Biochemist: The target is a polymerase beta nucleotidyltransferase domain-containing protein from the Terrabacteria group.

Its sequence is: MNTPITDPIQARRALLEAELARYVELLREHYHPEQIILFGSLAEGKIHEWSDIDLLIVKDTDQRYLDRIREVLLLLHPRLGVDIVVYTPREFATMKESNLMVQEEIIAKGKVLYERS

The starting nanobody, numbered sequentially along the chain, is: QVQLVESGGGLVQAGGSLRLSCAASGFTGWWYIIAWFRRAPGKEREFVAAITALIDTYYYADSVKGRFTISRDHAKNTVSLQMNSLRPEDTAVYYCAANELQTPYPFRASSYDYWGQGTRVTVSA

The predicted pose of the binder on its target:
Amino acid sequence: MNTPITDPIQARRALLEAELARYVELLREHYHPEQIILFGSLAEGKIHEWSDIDLLIVKDTDQRYLDRIREVLLLLHPRLGVDIVVYTPREFATMKESNLMVQEEIIAKGKVLYERS
Amino acid sequence: QVQLVESGGGLVQAGGSLRLSCAASGFTGWWYIIAWFRRAPGKEREFVAAITALIDTYYYADSVKGRFTISRDHAKNTVSLQMNSLRPEDTAVYYCAANELQTPYPFRASSYDYWGQGTRVTVSA
């Protein structure tokens, strides 16, 4: 019989990672983004018992911002807390050059999970 | 199709070291998980260590923490298990296992769809 996980941080990490893998698969298969970038505590490895998933999605779209979020959430049916940001490639390029929070939290500390060739 | 081939097993004296290798191929993506399990004579398979491909997280059974190290070589598509300070109770057949999608229950053998043939490790007193 395998020893169960008794560390709640490791149990939370396993749940978050499985959920994250499911999101990447769904987004790649059905949303077709240009990039998916993980940021926040999971990307930095600083997990606590109630940590959430933070994703930036780069998608070439003419939808208004909140409609992008709605479409993604309907696709993913999140089972855990998730924070979704969806920028177009032009918006992301602008933010990379002008926004310190994007530069420090996403570019410097984020992990690129998917990028279209 | 996913294929897993273990190597590196053998006979070693207590206190010694051994390095196992798992050649892993056939995955269609990079969100998979690879784990090592072991089966001692008369016992069920037990979890040893795992590594995730998506964000390179490491998991270890309590019985091997500090003695075993799992690592991955992306260029060679191999996962290695460095086993140090070996004890007679580490004697088992060691299996490489994989799942194409990360599982919330990485410590359970039933979470893994693909298995290698196993490599025997014997630790003598």
């Amino acid at each position: 019989m395998n020893t169960p996980i008794t560390d709640p941080i490791q149990a939370r990490r396993a749940l978050l990672e499985a959920e994250l893998a499911r999101y990447v698969e769904l987004l790649r298969e059905h949303y077709h983004p240009e990039q998916i970038i993980l940021f926040g505590s999971l990307a930095e490895g600083k997990i606590h018992e109630w940590s959430d998933i933070d994703l930036l999605i780069v998608k070439d779209t003419d939808q208004r911002y909140l409609d992008r979020i709605r479409e993604v959430l309907l696709l993913l049916h999140p089972r855990l807390g998730v924070d979704i940001v969806v920028y177009t490639p032009r918006e992301f390029a602008t933010m990379k050059e002008s926004n310190l929070m994007v530069q420090e939290e996403i570019i410097a500390k984020g992990k690129v999970l998917y990028e279209r060739s | 199709q996913v294929q897993l081939v273990e190597s590196g097993g053998g006979l070693v004296q207590a206190g010694g070291s051994l390095r196992l290798s798992c050649a892993a191929s056939g995955f269609t993506g990079w969100w998979y998980i690879i784990a090592w399990f072991r089966r001692a004579p008369g016992k069920e398979r037990e979890f040893v260590a795992a590594i995730t491909a998506l964000i390179d997280t490491y998991y270890y059974a309590d019985s091997v923490k500090g003695r075993f190290t799992i690592s991955r070589d992306h260029a060679k598509n191999t996962v290695s298990l460095q086993m140090n300070s070996l004890r007679p109770e580490d004697t088992a057949v060691y299996y490489c296992a994989a799942n194409e999608l990360q599982t919330p229950y990485p410590f359970r053998a039933s979470s893994y769809d693909y298995w290698g043939q196993g490599t025997r490790v014997t630790v003598s007193a």

Structural biologist: All the structures and effects we discuss are computed predictions, untested by experiment.

Biochemist: In the first round, should the nanobody with Leu54Pro and Pro104Met be considered a gain-of-binding variant?

Structural biologist: No, it is predicted to lose binding. The replacements sit in the binding loops CDR2 and CDR3, respectively. Neither design can be placed reliably on the target, so contacts offer no explanation. The starting sequence remains the parent, meaning the best design so far.

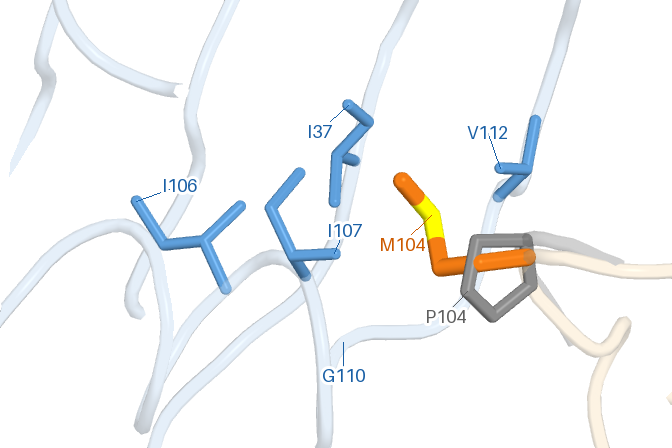
Pro104Met near target Ile37, Ile106 and Ile107, with the parent laid onto the variant's pose, the old side chain gray, the new one orange and target residues blue. These views use one predicted model apiece and draw its polar contacts as dashes; the text goes by what most predictions agree on, which may be fewer bonds.

Biochemist: Does Phe107Asp, in CDR3, reduce the binder's affinity?

Structural biologist: Yes, predicted affinity falls. An aromatic ring gives way to a small acid, but the binding position is still too uncertain to say what either touches. The parent stays.

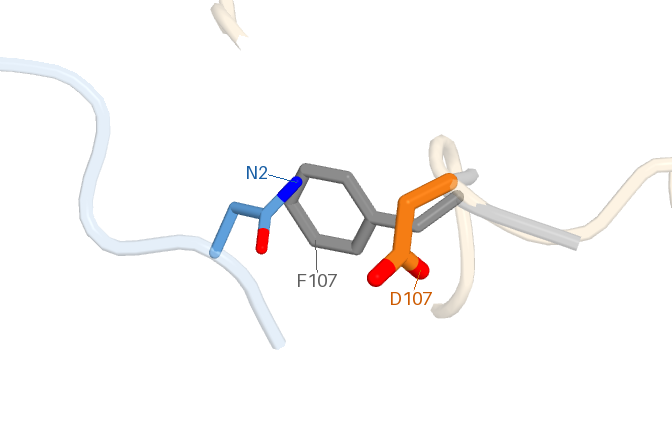
Phe107Asp near target Asn2, with the parent laid onto the variant's pose.

Biochemist: Is Trp31Arg in CDR1, together with Pro104Leu, expected to enhance or reduce affinity?

Structural biologist: It is expected to reduce it. Again there is no dependable picture of the complex, and I cannot separate the two effects. Neither replacement is kept.

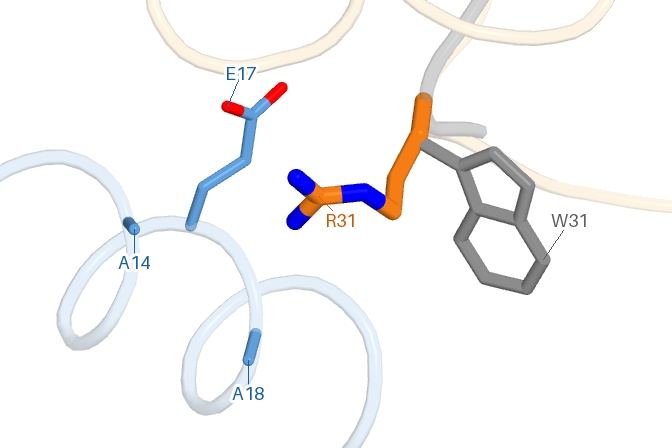
Trp31Arg near target Ala14, Glu17 and Ala18, with the parent laid onto the variant's pose.

Biochemist: Might Leu54Phe with Tyr59Phe, both in CDR2, bind more poorly?

Structural biologist: Yes, poorer binding is expected. One adds bulk and the other removes a hydroxyl, but their contacts are uncertain. The parent is unchanged.

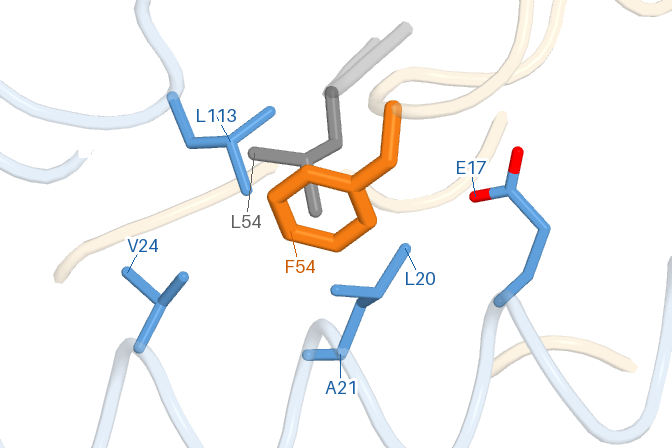
Leu54Phe with target Glu17, Leu20, Ala21, Val24 and Leu113.

Biochemist: After Ile55Leu in CDR2 and Gln102Ile in CDR3, does binding go down?

Structural biologist: No, predicted binding goes up greatly, and the nanobody now has a well-defined position. Its Leu55 nestles against target Glu17, Leu38, Leu42 and Lys111, and hydrogen-bonds to Glu17 through its backbone. Binder Ile102 rests on the target helix at Glu17, Ala18 and Ala21.

Leucine branches farther from the backbone than isoleucine, which may fit this partly hydrophobic patch better, while the helix's alanines plausibly prefer a nonpolar neighbour to glutamine. Neither replacement can take the credit alone. Both enter the new parent.

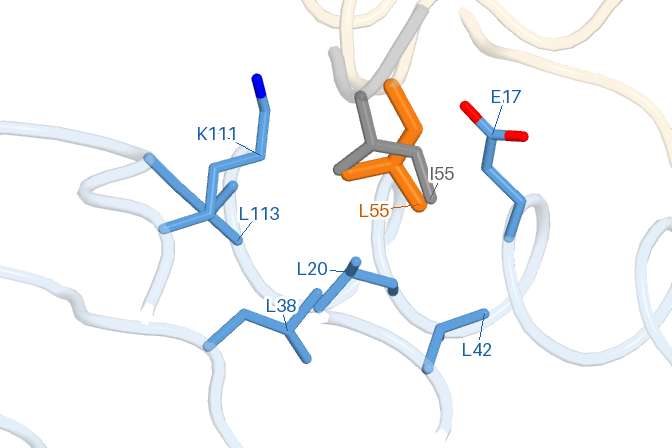
Ile55Leu with target Glu17, Leu20, Leu38, Leu42, Lys111 and Leu113.

Biochemist: Does Trp31Thr weaken the interaction?

Structural biologist: No, the modelled interaction tightens. Tryptophan lies against target Ala21, Val24, Glu25 and Arg28. Threonine no longer reaches Arg28, but keeps the others and adds a hydrogen bond to Glu25. A small hydroxyl-bearing residue probably suits this boundary between nonpolar and acidic surface. Although binder Phe107 also loses contact with target Pro4, this becomes the parent.

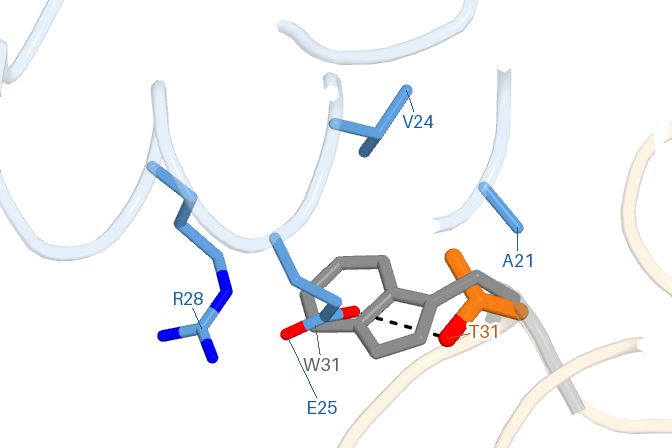
Trp31Thr with target Ala21, Val24, Glu25 and Arg28.

Biochemist: Should Trp30Asn in CDR1, combined with Phe107Asp, count as a gain-of-binding variant?

Structural biologist: Yes, it is predicted to gain binding. Binder Asn30 gives up tryptophan's packing against target Leu113 and Tyr114 but preserves the hydrogen bond to Leu113's backbone. Binder Phe107 touches target Ile5 and bonds through its own backbone to Asn2; aspartate instead contacts Pro4 and Ile5 and hydrogen-bonds to Ile5's backbone. Binder Tyr59 also gains contact with target Ile5 and a hydrogen bond to Ala14's backbone.

The target's N-terminal loop may be better seated. Phe107Asp alone is unfavorable in the starting design, so either its context matters or Trp30Asn compensates. Both are carried forward.

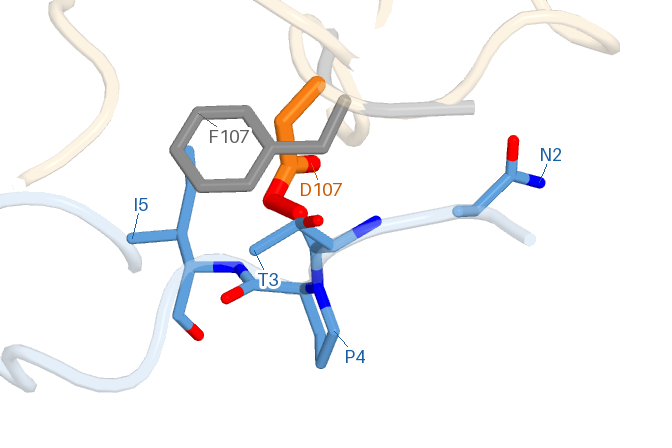
Phe107Asp with target Asn2, Thr3, Pro4 and Ile5.

Biochemist: Do Ile102Leu and Asp107Thr reduce affinity?

Structural biologist: No, predicted affinity stays about the same. Leucine covers target Glu17, Ala18 and Ala21, as isoleucine does. Threonine trades aspartate's contacts with target Pro4 and Ile5 for a hydrogen bond to Thr3's backbone. The bond from binder Tyr59 to target Ala14 disappears, suggesting it is dispensable. The parent stays.

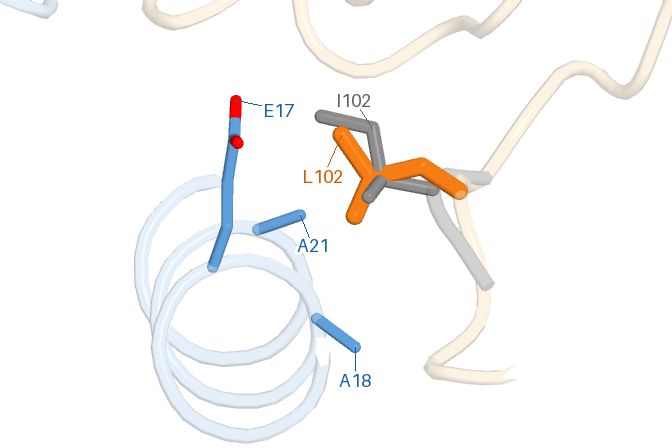
Ile102Leu with target Glu17, Ala18 and Ala21.

Biochemist: Is Leu54Val with Asp107Asn expected to enhance or reduce affinity?

Structural biologist: It is expected to reduce it sharply. Binder Leu54 fits against target Leu20, Ala21 and Leu113; the shorter valine loses that packing and makes only a backbone hydrogen bond to Lys111. Binder Asn107 shifts to target Thr3's backbone, and the Tyr59 bond goes. Those latter changes are tolerated in the previous round, so I suspect the lost hydrophobic packing, though valine is not isolated here. Neither is kept.

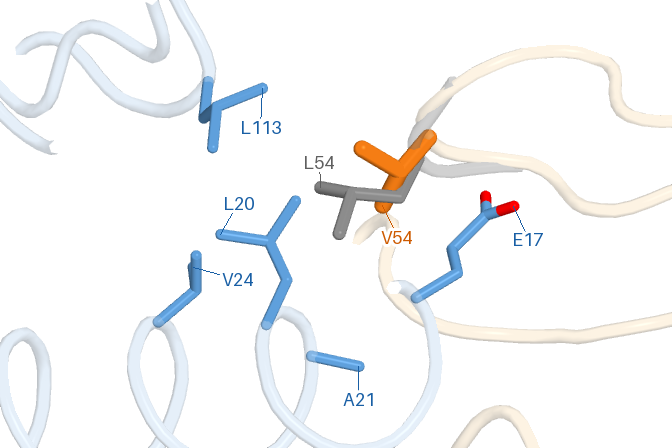
Leu54Val with target Glu17, Leu20, Ala21, Val24 and Leu113.

Biochemist: Might Asn99Ala with Ala109Pro, both in CDR3, bind more poorly?

Structural biologist: No, similar binding is expected. Neither position touches the target consistently, before or after, which may explain the tolerance. Binder Tyr59 again loses its bond to target Ala14 without evident cost. The parent is retained.

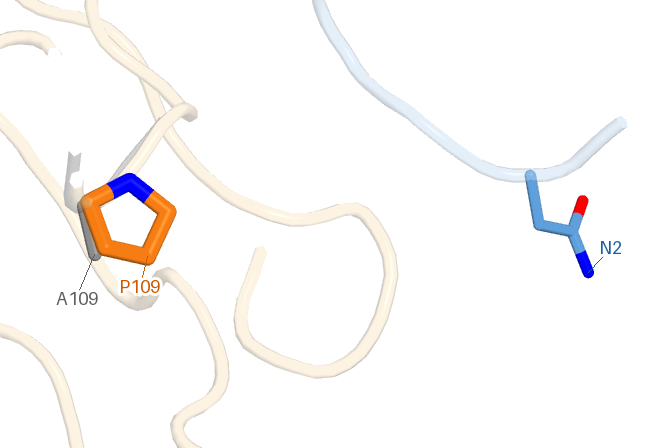
Ala109Pro with target Asn2.

Biochemist: After Pro104Ala, does binding go down?

Structural biologist: No, computed binding stays level. Proline lies against target Leu15 and Ala18, whereas alanine keeps only Leu15. The ring and its extra contact seem to add little, and the parent stands.

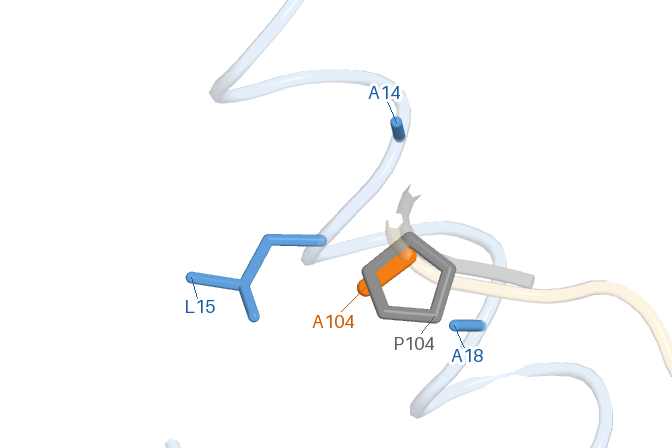
Pro104Ala with target Ala14, Leu15 and Ala18.

Biochemist: Do Leu54Phe and Asp107Glu weaken the interaction?

Structural biologist: Yes, the predicted interaction is far weaker. Phenylalanine keeps target Leu20, Ala21 and Leu113 and adds Glu17 and Val24. Glutamate retains target Pro4 but loses the packing and hydrogen bond with Ile5, and binder Tyr59's bond also goes.

Touching more residues need not mean fitting better: the ring may crowd a space suited to leucine. Leu54Phe also appears in an earlier unfavorable pair, but never alone, so the longer acid may share the blame. Both are dropped.

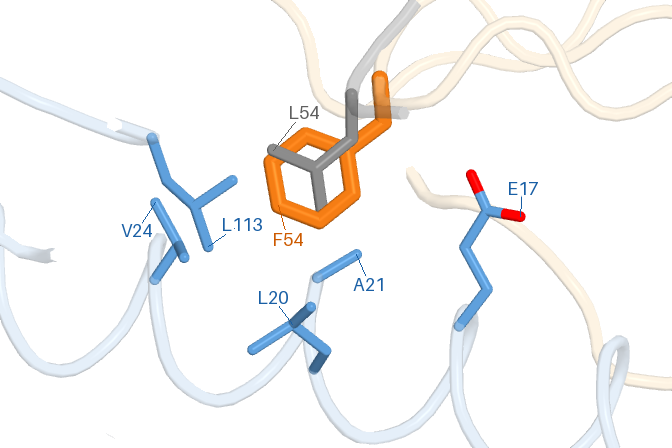
Leu54Phe beside target Glu17, Leu20, Ala21, Val24 and Leu113.

Biochemist: Should Thr103Ser, in CDR3, be considered a gain-of-binding variant?

Structural biologist: No, it is predicted to be neutral. Either residue only grazes target Ala14 and Ala18, so threonine's methyl group probably contributes little. The parent keeps threonine.

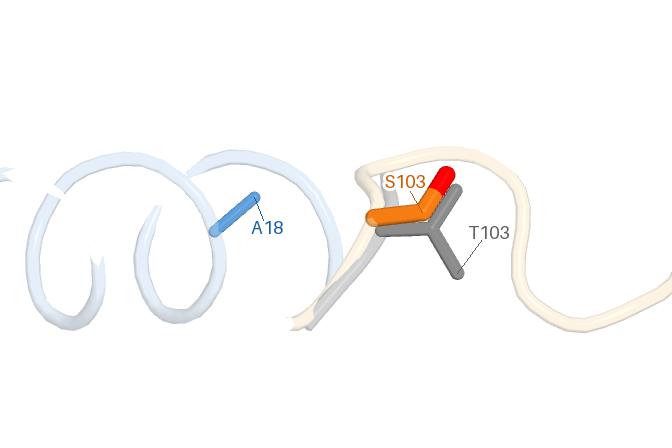
Thr103Ser with target Ala18.

Biochemist: Does Leu55His reduce affinity?

Structural biologist: Yes, predicted affinity drops steeply, and the nanobody can no longer be placed with confidence. Leucine sits against target Leu38 and Leu42 as well as Glu17 and Lys111. A flat, polar imidazole is plausibly a poor match for those leucines, though its own contacts are unknown. Leucine stays.

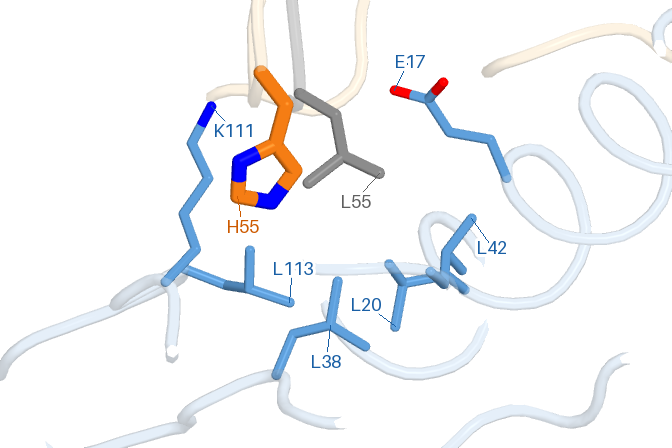
Leu55His near target Glu17, Leu38, Leu42 and Lys111, with the variant laid onto the parent's pose.

Biochemist: Is Thr31Ile expected to enhance or reduce affinity?

Structural biologist: It is expected to reduce it greatly. The nanobody adopts a different pose, where isoleucine has no lasting contact with the target. It branches like threonine but lacks the hydroxyl, so losing the hydrogen bond to target Glu25 may contribute. That cannot be the whole explanation, since tryptophan occupies this site without that bond. The parent is unchanged.

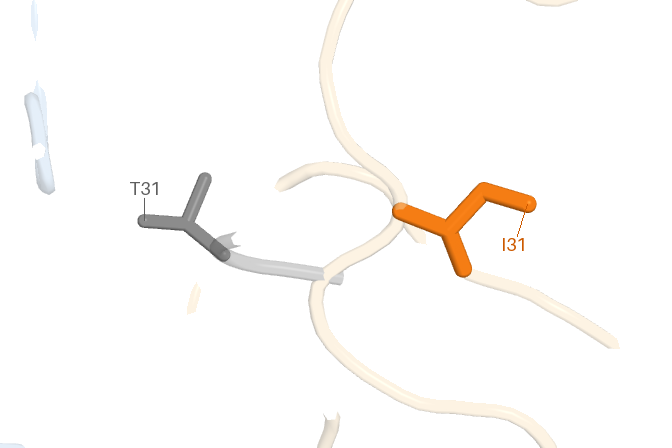
Thr31Ile, with the parent laid onto the variant's pose and no target residue close enough to draw.

Biochemist: Might Pro104Gly bind more poorly?

Structural biologist: No, binding is predicted to be similar. Proline's packing against target Leu15 and Ala18 fades to a light touch on those residues and Ala14. As with alanine, this suggests the side chain carries little of the interface. The parent keeps proline.

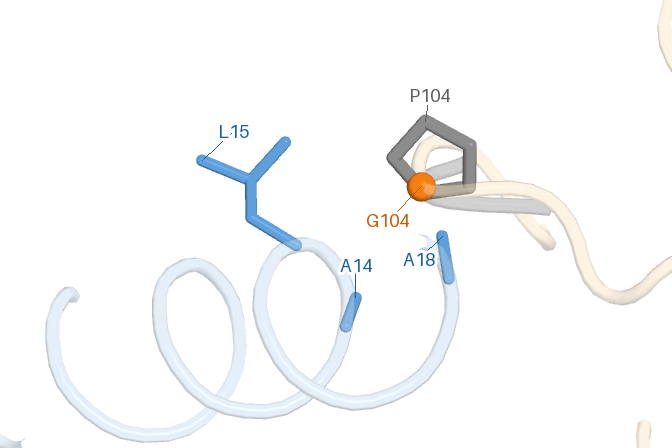
Pro104Gly with target Ala14, Leu15 and Ala18.

Biochemist: After Thr31Glu and Leu55Pro, does binding go down?

Structural biologist: Yes, modelled binding goes down a long way, and the nanobody sits differently. Its Glu31 contacts target Arg64 and Tyr65, hydrogen-bonding to Tyr65's backbone, while its Pro55 touches target Leu66. At the parent's site, glutamate might be repelled by target Glu25, and proline has no backbone NH to offer target Glu17. Either could explain the move, and neither is kept.

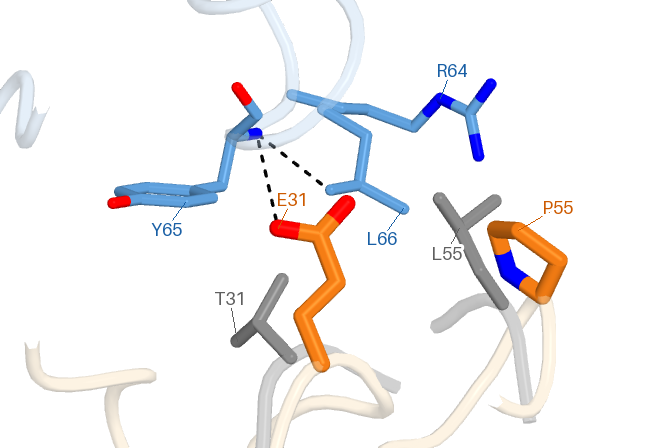
Leu55Pro and Thr31Glu near target Arg64, Tyr65 and Leu66, with the parent laid onto the variant's pose.

Biochemist: Does Thr31Asn weaken the interaction?

Structural biologist: Yes, it is predicted to weaken it severely. Asparagine still touches target Ala21 and Val24 and hydrogen-bonds to Glu25, even adding a bond to Ala21's backbone. However, packing against Glu25 is lost, along with the bonds from binder Asn30 to target Leu113 and binder Tyr59 to target Ala14. The longer amide may displace neighbouring CDR1, although the contacts only partly explain so large an effect. Threonine stays.

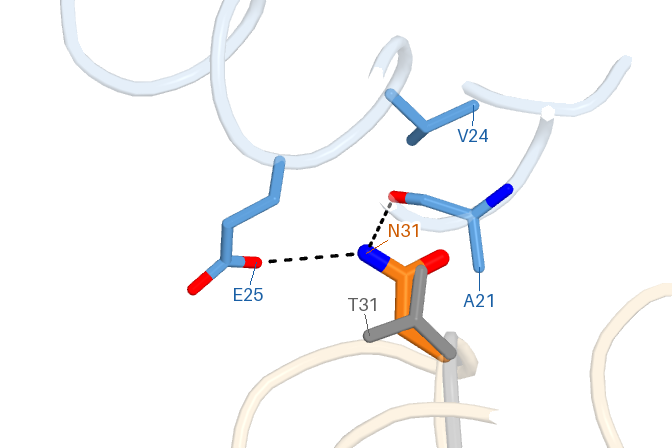
Thr31Asn with target Ala21, Val24 and Glu25.

Biochemist: Which design comes out best overall?

Structural biologist: The parent carrying Trp30Asn, Trp31Thr, Ile55Leu, Gln102Ile and Phe107Asp. It has a confidently modelled interface and is predicted to bind far better than the start.

Its sequence is: QVQLVESGGGLVQAGGSLRLSCAASGFTGNTYIIAWFRRAPGKEREFVAAITALLDTYYYADSVKGRFTISRDHAKNTVSLQMNSLRPEDTAVYYCAANELITPYPDRASSYDYWGQGTRVTVSA

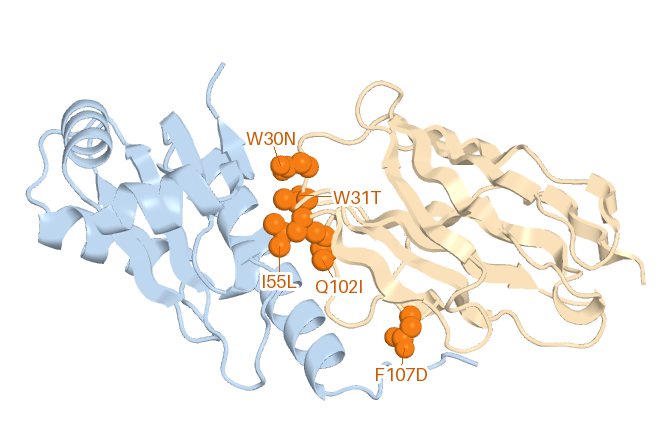
The whole final complex, with the target pale blue, the binder pale orange and side chains that differ from the start as orange spheres.

Biochemist: What does this target want from a binder?

Structural biologist: The predictions favor closely fitted aliphatic side chains on and beside the helix bearing target Glu17 and Ala21. Binder Leu54 meets target Leu20, Ala21 and Leu113, binder Leu55 meets target Leu38 and Leu42, and isoleucine at binder position 102, or apparently leucine, covers target Ala18 and Ala21.

Around that core, they favor compact polar residues. Binder Thr31 hydrogen-bonds to target Glu25, binder Thr52, Thr57 and the Leu55 backbone to target Glu17, and binder Asn30 to the backbone of target Leu113. The binder's Tyr59, Pro106, Asp107 and Arg108 meet the target's N-terminal loop. Binder positions 99, 103, 104 and 109 accept the replacements tried on the best design without a predicted gain.

In the binder, the predictions argue against histidine at 55 and isoleucine or asparagine at 31. Paired replacements also cast doubt on proline at 54 or 55, valine or phenylalanine at 54, and a charge at 31. At these positions, a matching shape appears to matter more than extra contacts.